Researcher: What surface of the target does the binder cover?

Modeller: A patch of helix, strand and loop, including the C-terminal tail, where hydrophobic side chains lie beside lysines. The target is the ribonuclease P protein component from Peptococcaceae, possibly just one domain of it. Every structure and outcome here is computed, and none is measured.

Researcher: The binder is a nanobody, numbered sequentially along its chain.

Target: MIKKIYRLKSPKDFRKAYQKGKSLVNPYLVLYCRKNQKDQYRIGFSISKKVGKAVIRNRVKRRLREICRLHERIFPKGWDLIFVARVRIKDASYRVMEKSVFDLVKRMGDQSWFNY

Starting binder: QVQLQESGGGLVQAGGSLRLSCAASGTSVDDSAAGWYRQAPGKEREFVATISLFDRTKYADSVKGRFTISRDNAKNTVYLQMNSLKPEDTAVYYCAVRNVFRSPLPYWGQGTQVTVSS

In silico complex, binder last:
């Protein structure tokens, strides 16, 4: 685990994504996304107290970080992406969390449905 | 209401170039995936090129290296630059745009004729 993902850190940048960005949703996550002016992606995580106690929230955050780290090539350069955990994620397995991340990113970038 | 208007088609000699434009209204190209399709007389509509929300591009094998899809978000327009044109590129070219955040289905333009003479 020697490679780190590019992180969204600034509260201002989180607020911009929430206010000016667009979102996609599945049962476990909300993905907020907004173009940035950089040559790289940045990933943010938001896990509210409604998800559970600190041990649960830290576990969810650590697992989401690991999923993103292991699959970083799916994330588009030039985008800020914020994964907001929904309450249901506390009961999700690692694989369900992984599929939930892929579902949202795939839906953002899908080109295969162009049928007339 | 969403409307797509293609332009830039016409008659061109083999080996020539054209740039097709697809001007959108009622939806944002910046929030969208887009594509170009073509249909020759008596044939089914076929895929030419797509560009994802992330600016990742895909091309039909028959046009790779010759055609380039792009977009200008400020002008709300999708482009197809067509170089080294061949008679077999002759077709009506259709633009498609799908707002990724609002719709599972694309909107289609009315098409623009491209004719490549030998």
């Amino acid at each position: 685990m020697i490679k780190k993902i590019y992180r969204l850190k600034s509260p201002k940048d989180f607020r911009k994504a929430y206010q000016k960005g667009k979102s996609l949703v599945n049962p476990y996550l909300v993905l907020y996304c907004r173009k940035n002016q950089k040559d790289q992606y940045r990933i943010g995580f938001s896990i509210s107290k409604k998800v559970g106690k600190a041990v649960i929230r830290n576990r969810v955050k650590r697992r989401l970080r690991e999923i993103c780290r292991l699959h970083e090539r799916i994330f588009p350069k030039g985008w800020d992406l914020i994964f907001v955990a929904r309450v249901r994620i506390k009961d999700a397995s690692y694989r369900v969390m992984e599929k939930s991340v892929f579902d949202l990113v795939k839906r953002m970038g899908d080109q295969s449905w162009f049928n007339y | 209401q969403v409307q797509l208007q293609e332009s830039g088609g016409g008659l061109v000699q083999a080996g020539g170039s054209l740039r097709l434009s697809c001007a959108a209204s009622g939806t944002s190209v910046d929030d969208s995936a887009a594509g170009w399709y073509r249909q020759a007389p008596g044939k089914e509509r076929e895929f030419v090129a797509t560009i994802s929300l992330f600016d990742r591009t895909k091309y039909a094998d028959s046009v790779k290296g010759r055609f380039t899809i792009s977009r200008d978000n400020a002008k709300n327009t999708v482009y197809l630059q067509m170089n080294s044109l061949k008679p077999e590129d002759t077709a009506v070219y259709y633009c498609a745009v799908r707002n990724v955040f609002r719709s599972p289905l694309p909107y289609w333009g009315q098409g623009t004729q491209v004719t490549v003479s030998s």

How do they meet?

Modeller: The binder's CDR2 lies against the target's Trp79, Met108, Gly109 and Gln111. Its framework and CDR3 meet Trp113 and Phe114 in the tail, and CDR1 forms salt bridges with the target's Lys22 and Lys35.

Researcher: I need a binder at least as good as the incumbent, our best design so far. Does L53M with F54H clear that bar?

Modeller: No, it is predicted to fall far short. In CDR2, the binder's Leu53 packs against the target's Trp79 and Met108, and Phe54 against Pro76, Met108 and Gly109. The mutant has no reliable pose. A smaller, polar histidine may suit this greasy patch poorly, though methionine could share the blame.

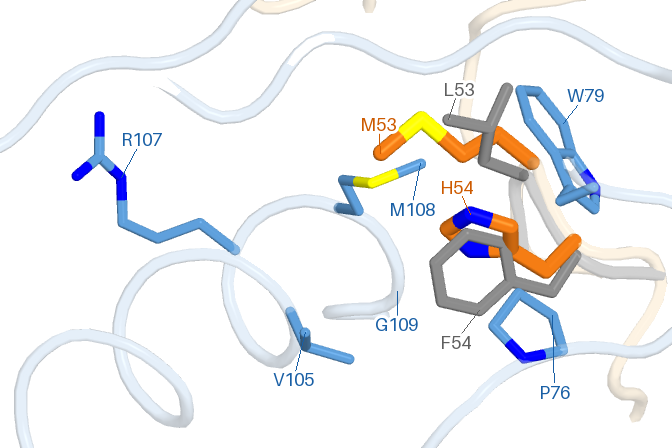
L53M and F54H laid onto the incumbent's pose near Pro76, Trp79 and Met108, with old side chains gray, new ones orange and target residues blue. The close-ups each come from a single predicted structure, whose polar contacts are dashed; the description keeps to bonds found in a majority of the models.

Researcher: How does K58N alter the interaction?

Modeller: It is greatly diminished in the prediction. The binder's Lys58, in CDR2, rests against the target's Gln111, and with asparagine the binder cannot be placed confidently. Lysine's reach or charge may matter, although that contact hardly explains so large a loss.

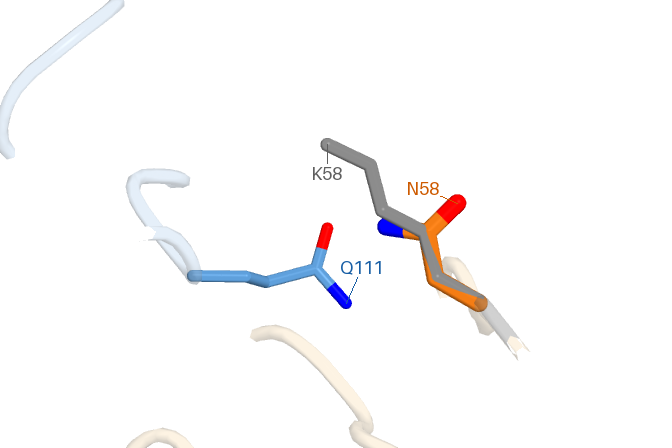
K58N laid onto the incumbent's pose beside the target's Gln111.

Researcher: What's the verdict on P104S?

Modeller: Favourable: predicted binding improves. Neither proline nor serine at this CDR3 position touches the target steadily, so contacts don't explain it. Serine might let the loop settle more comfortably. The incumbent now carries P104S.

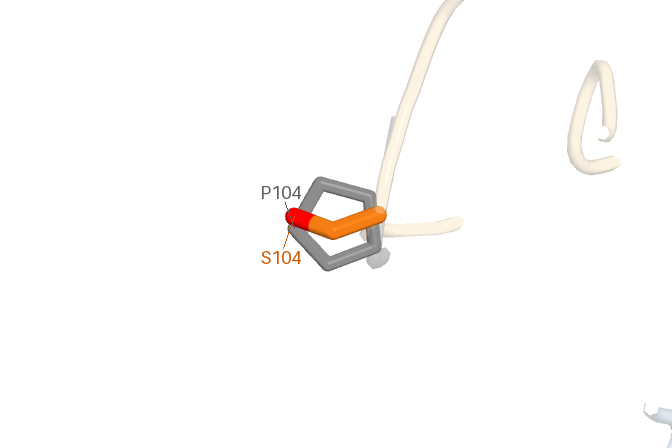
P104S, with no target residue near enough to draw.

Researcher: Is binding worse or better with S52R, F54Y and F101Y?

Modeller: Much worse, by prediction. The binder's Ser52 sits against the target's Gln111 and Phe54 in the patch around Trp79, while Phe101 in CDR3 covers Lys22, Ser23, Leu24 and Cys33. No dependable pose remains. Arginine could crowd its site, and either new hydroxyl could be buried without a partner.

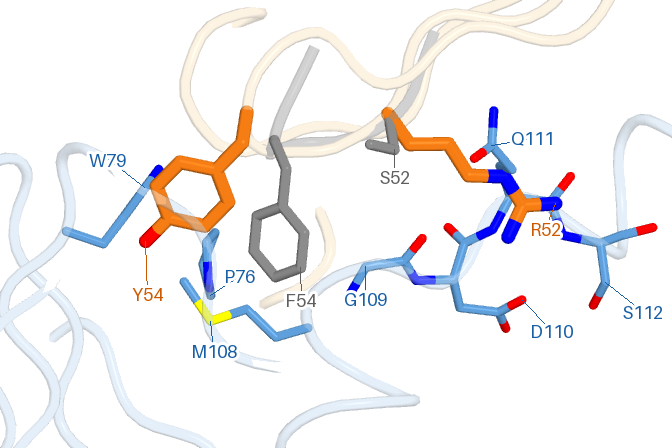
S52R and F54Y laid onto the incumbent's pose near the target's Trp79, Met108 and Gln111.

Researcher: Is the D30Y mutant a better binder than the incumbent?

Modeller: No, it is modelled as a poorer one. The binder's Asp30, in CDR1, forms a salt bridge with the target's Lys35. The mutant adopts a different pose, with Tyr30 against the target's Lys99 and a backbone hydrogen bond to it. Either the lost charge or the added bulk may unsettle the original arrangement.

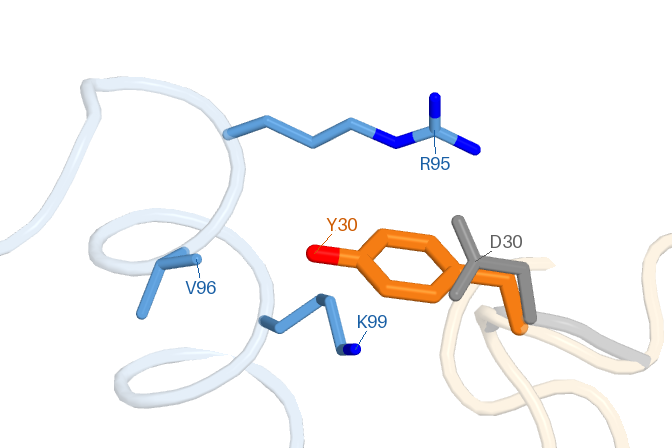
D30Y near the target's Arg95, Val96 and Lys99, with the old binder laid onto the new pose.

Researcher: Does D31L with A33N at least match the incumbent?

Modeller: No, its computed binding falls well short. In CDR1, the binder's Asp31 pairs with the target's Lys22, and Ala33 touches Phe114. The mutant finds no convincing pose. Leucine cannot form the salt bridge, and asparagine puts a larger, polar group against an aromatic ring; either might be responsible.

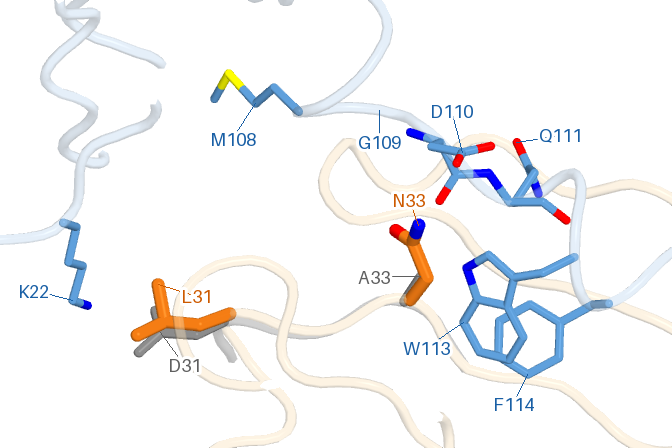
D31L and A33N laid onto the incumbent's pose near the target's Lys22, Trp113 and Phe114.

Researcher: What does T50I do to the interaction?

Modeller: It is predicted to diminish it. The binder's Thr50, in CDR2, hydrogen-bonds to the target's Gln111 and touches Phe114. Isoleucine contacts Trp113 and Phe114 but has no hydroxyl for that bond. The pose shifts, and the CDR1 aspartates trade the target's Lys35 and Lys22 for Lys99 and Arg95. I infer that threonine helps hold the binder in register.

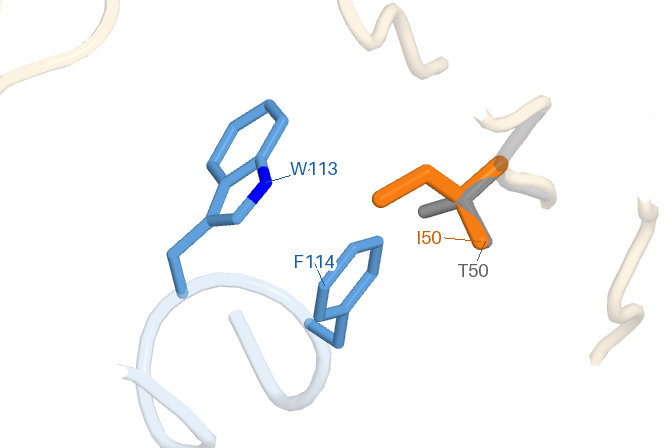
T50I near the target's Trp113 and Phe114, with the old binder laid onto the new pose.

Researcher: And the verdict on S52T with F54H?

Modeller: Very unfavourable, with far weaker predicted binding. The binder's Ser52 adjoins the target's Gln111, and Phe54 lies against Pro76, Trp79, Met108 and Gly109. The mutant's placement is uncertain. Histidine again comes under suspicion, but threonine's branch could also interfere.

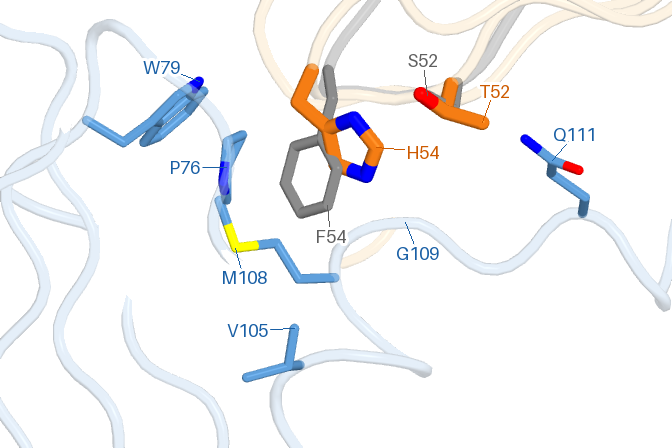
S52T and F54H near the target's Pro76, Trp79, Met108 and Gln111.

Researcher: Worse or better with D30S, G35A and L53G?

Modeller: Far worse, the model predicts. The binder's Asp30 pairs with the target's Lys35, its Gly35 in CDR1 grazes Phe114, and its Leu53 covers Trp79 and Met108. No trustworthy pose emerges. Removing the leucine side chain plausibly leaves a hydrophobic gap, but the swaps cannot be separated.

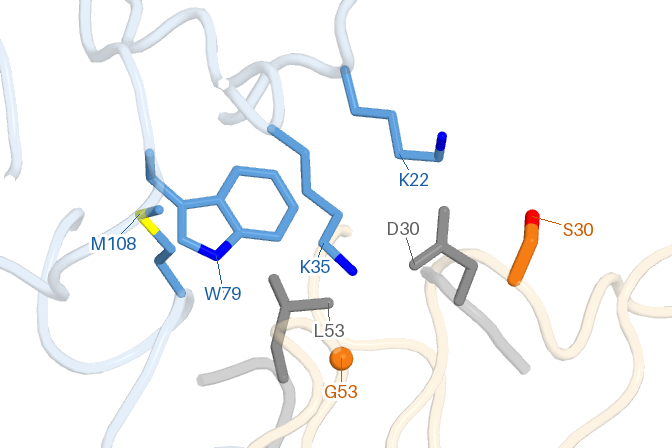
D30S and L53G near the target's Lys22, Lys35, Trp79 and Met108.

Researcher: Do T50K and A96V make a better binder?

Modeller: No, a much poorer one is expected. The binder's Thr50 and its CDR3 residue Ala96 both touch the target's Phe114, and Thr50 also bonds to Gln111. The mutant has no settled pose. Larger side chains may leave the ring too little room, and lysine brings a charge beside it.

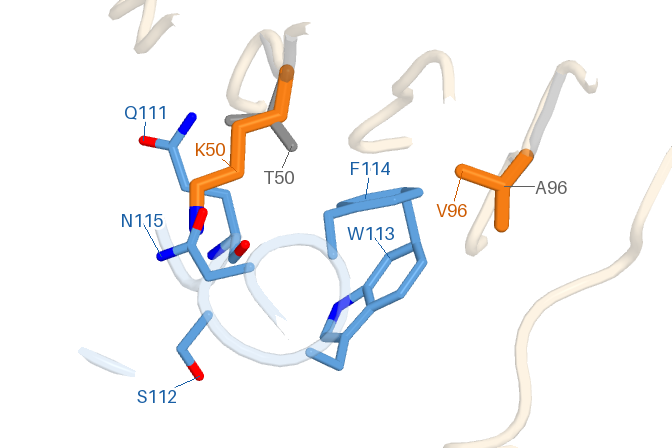
T50K and A96V laid onto the incumbent's pose near the target's Gln111, Trp113 and Phe114.

Researcher: Is P106R at least as good as the incumbent?

Modeller: No, it falls short in the prediction. The binder's Pro106, in CDR3, rests on the target's Trp113. Arginine keeps that contact, hydrogen-bonds to the Trp113 backbone and reaches Phe114, so contacts don't explain the decline. Proline's rigidity may be worth more here.

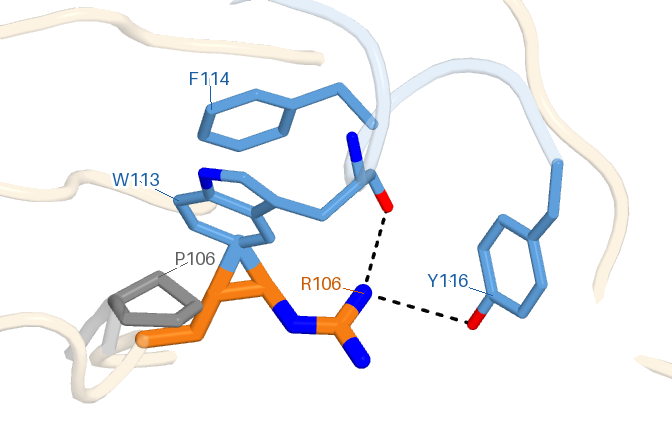
P106R beside the target's Trp113, Phe114 and Tyr116.

Researcher: How do D31N, S52N and L53Y alter the interaction?

Modeller: It is enhanced, as modelled. The binder's Asn52 keeps serine's contact with the target's Gln111 and adds a hydrogen bond to the Gly109 backbone. Tyr53 covers Trp79 and Met108 as leucine did, but with a broader, aromatic face. Asn31 gives up the salt bridge and only brushes Lys22.

Elsewhere, the binder's Asp55 replaces Asp30 as partner to the target's Lys35, and that lysine no longer sits near the like charge of the binder's Arg71. The target's Cys33 meets Phe54 instead of Phe101, and its Tyr116 meets the binder's Arg45. CDR2 may be better seated, though no swap earns the credit alone. All three join the incumbent.

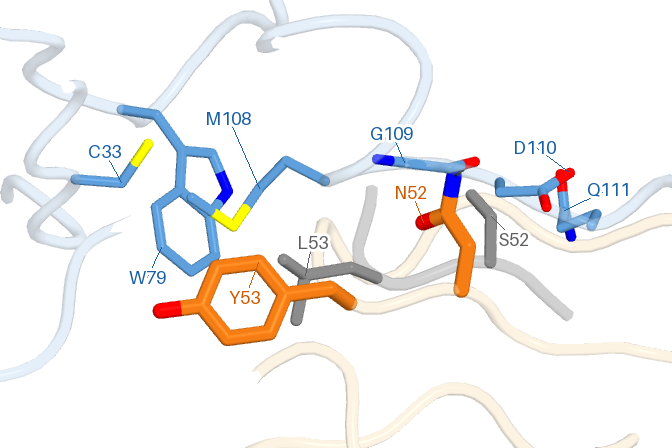
S52N and L53Y near the target's Trp79, Met108, Gly109 and Gln111.

Researcher: What's the verdict on Y53L with S103Q?

Modeller: Strongly unfavourable, with much weaker computed binding. The binder's Leu53 still touches the target's Trp79 and Met108, and Gln103 in CDR3 skims Arg107, where serine had no steady contact. The target's Lys35 returns from Asp55 to Asp30, and Cys33 from Phe54 to Phe101. That reversal suggests tyrosine supports the newer CDR2 arrangement, but glutamine may contribute to the loss.

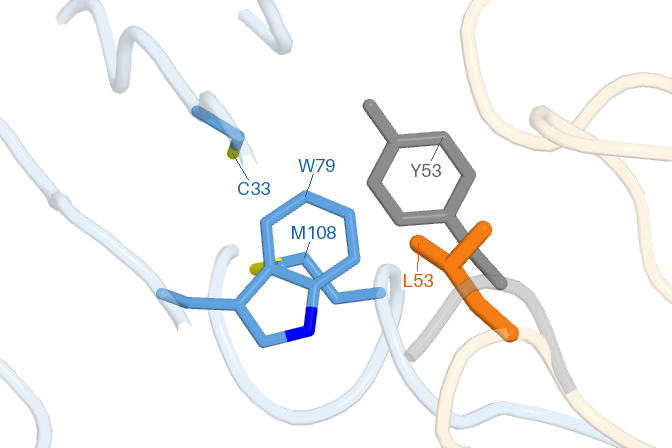
Y53L near the target's Cys33, Trp79 and Met108.

Researcher: Is binding worse or better with D30S and N99D?

Modeller: Better, by prediction. The binder's Asp30 no longer has a steady partner, and serine merely grazes the target's Lys20. Position 99, in CDR3, makes no lasting contact before or after. Elsewhere, the binder's Phe47 gains contact with the target's Phe114 and Asn52 bonds to Gln111, while Arg45 leaves Tyr116. The benefit looks indirect and cannot be assigned to either swap. The incumbent keeps both.

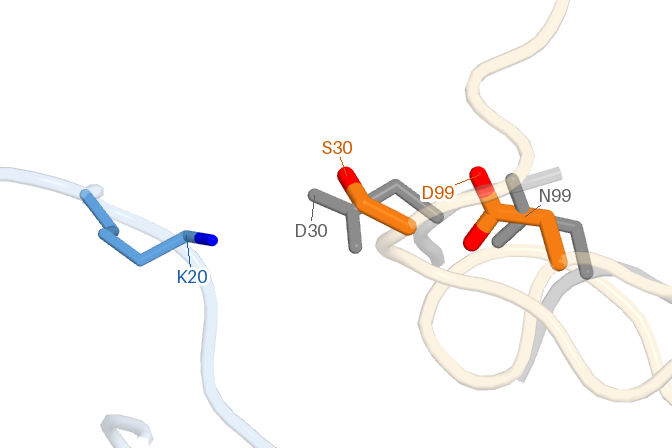
D30S and N99D, with the target's Lys20.

Researcher: Is the mutant with A34I, R56G and V100L a better binder?

Modeller: No, it is predicted to be far poorer. In the incumbent, Ala34 in CDR1 brushes the target's Phe114, Arg56 in CDR2 makes a backbone hydrogen bond to Gln111, and Val100 in CDR3 touches Met108. The mutant sits differently: Ile34 and Gly56 have no steady contacts, and Leu100 meets the target's Lys99, Phe102, Asp103 and Lys106. Added bulk or a looser CDR2 might dislodge it.

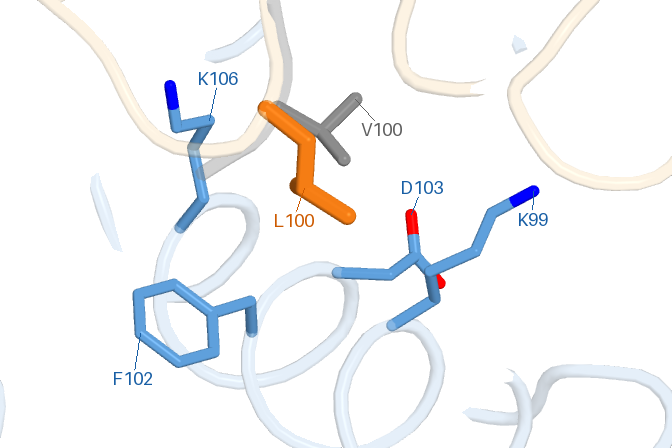
V100L near the target's Lys99, Phe102, Asp103 and Lys106, with the old binder laid onto the new pose.

Researcher: Does F54Y with V100F reach the incumbent's level?

Modeller: No, its predicted binding is far below it. The binder's Phe54 nestles among the target's Cys33, Pro76, Trp79, Met108 and Gly109, and Val100 also touches Met108. The mutant cannot be placed with confidence. A buried hydroxyl at 54 or an oversized ring at 100 could account for that.

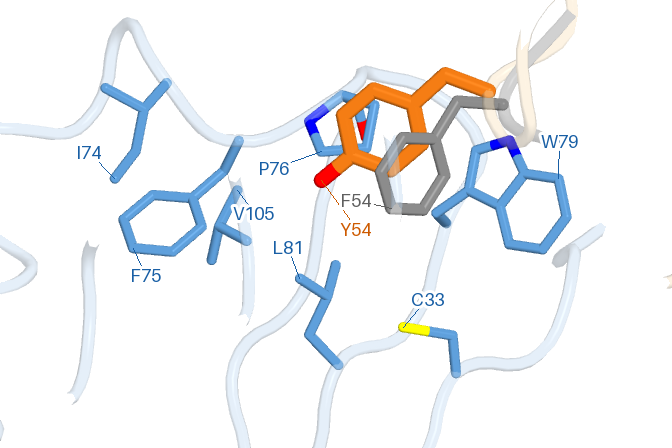
F54Y laid onto the incumbent's pose near the target's Cys33, Pro76 and Trp79.

Researcher: Which design is best overall?

Modeller: The one carrying D30S, D31N, S52N, L53Y, N99D and P104S. It is predicted to bind far better than the start, with a confidently modelled interface.

Final binder: QVQLQESGGGLVQAGGSLRLSCAASGTSVSNSAAGWYRQAPGKEREFVATINYFDRTKYADSVKGRFTISRDNAKNTVYLQMNSLKPEDTAVYYCAVRDVFRSSLPYWGQGTQVTVSS

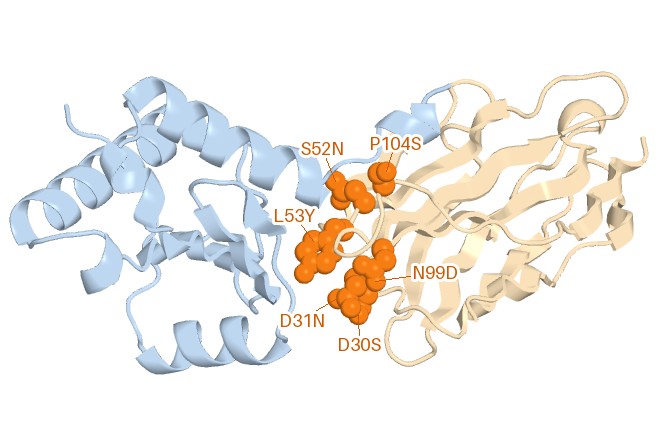
The whole final complex, with the target pale blue, the binder pale orange and side chains that differ from the start as orange spheres.

Researcher: What does this target want from a binder?

Modeller: The predictions favor aromatic cover for the target's Trp79 and Met108, from the binder's Tyr53 and Phe54, with Val100 also on Met108 and Phe101 reaching Leu24. Around the target's Gly109 and Gln111, they favor compact hydrogen-bonding side chains, Thr50 and Asn52, alongside the long Lys58.

The target's Trp113 and Phe114 are held by the binder's Tyr37, Phe47, small Ala96, Arg98 and rigid Pro106. The binder's Asp55 pairs with the target's Lys35, and its Arg98 with Asp110, while the original CDR1 salt bridges appear dispensable in this design. Away from the interface, serine is preferred to proline at binder position 104.

On single-swap evidence, the predictions argue against Tyr30, Ile50, Asn58 and Arg106 in the binder. They also discourage polar rings at 54 and extra bulk at 96 or 100, though those appear only in combination. New contacts are no guarantee of better predicted binding, especially when the binder leaves its pose to make them.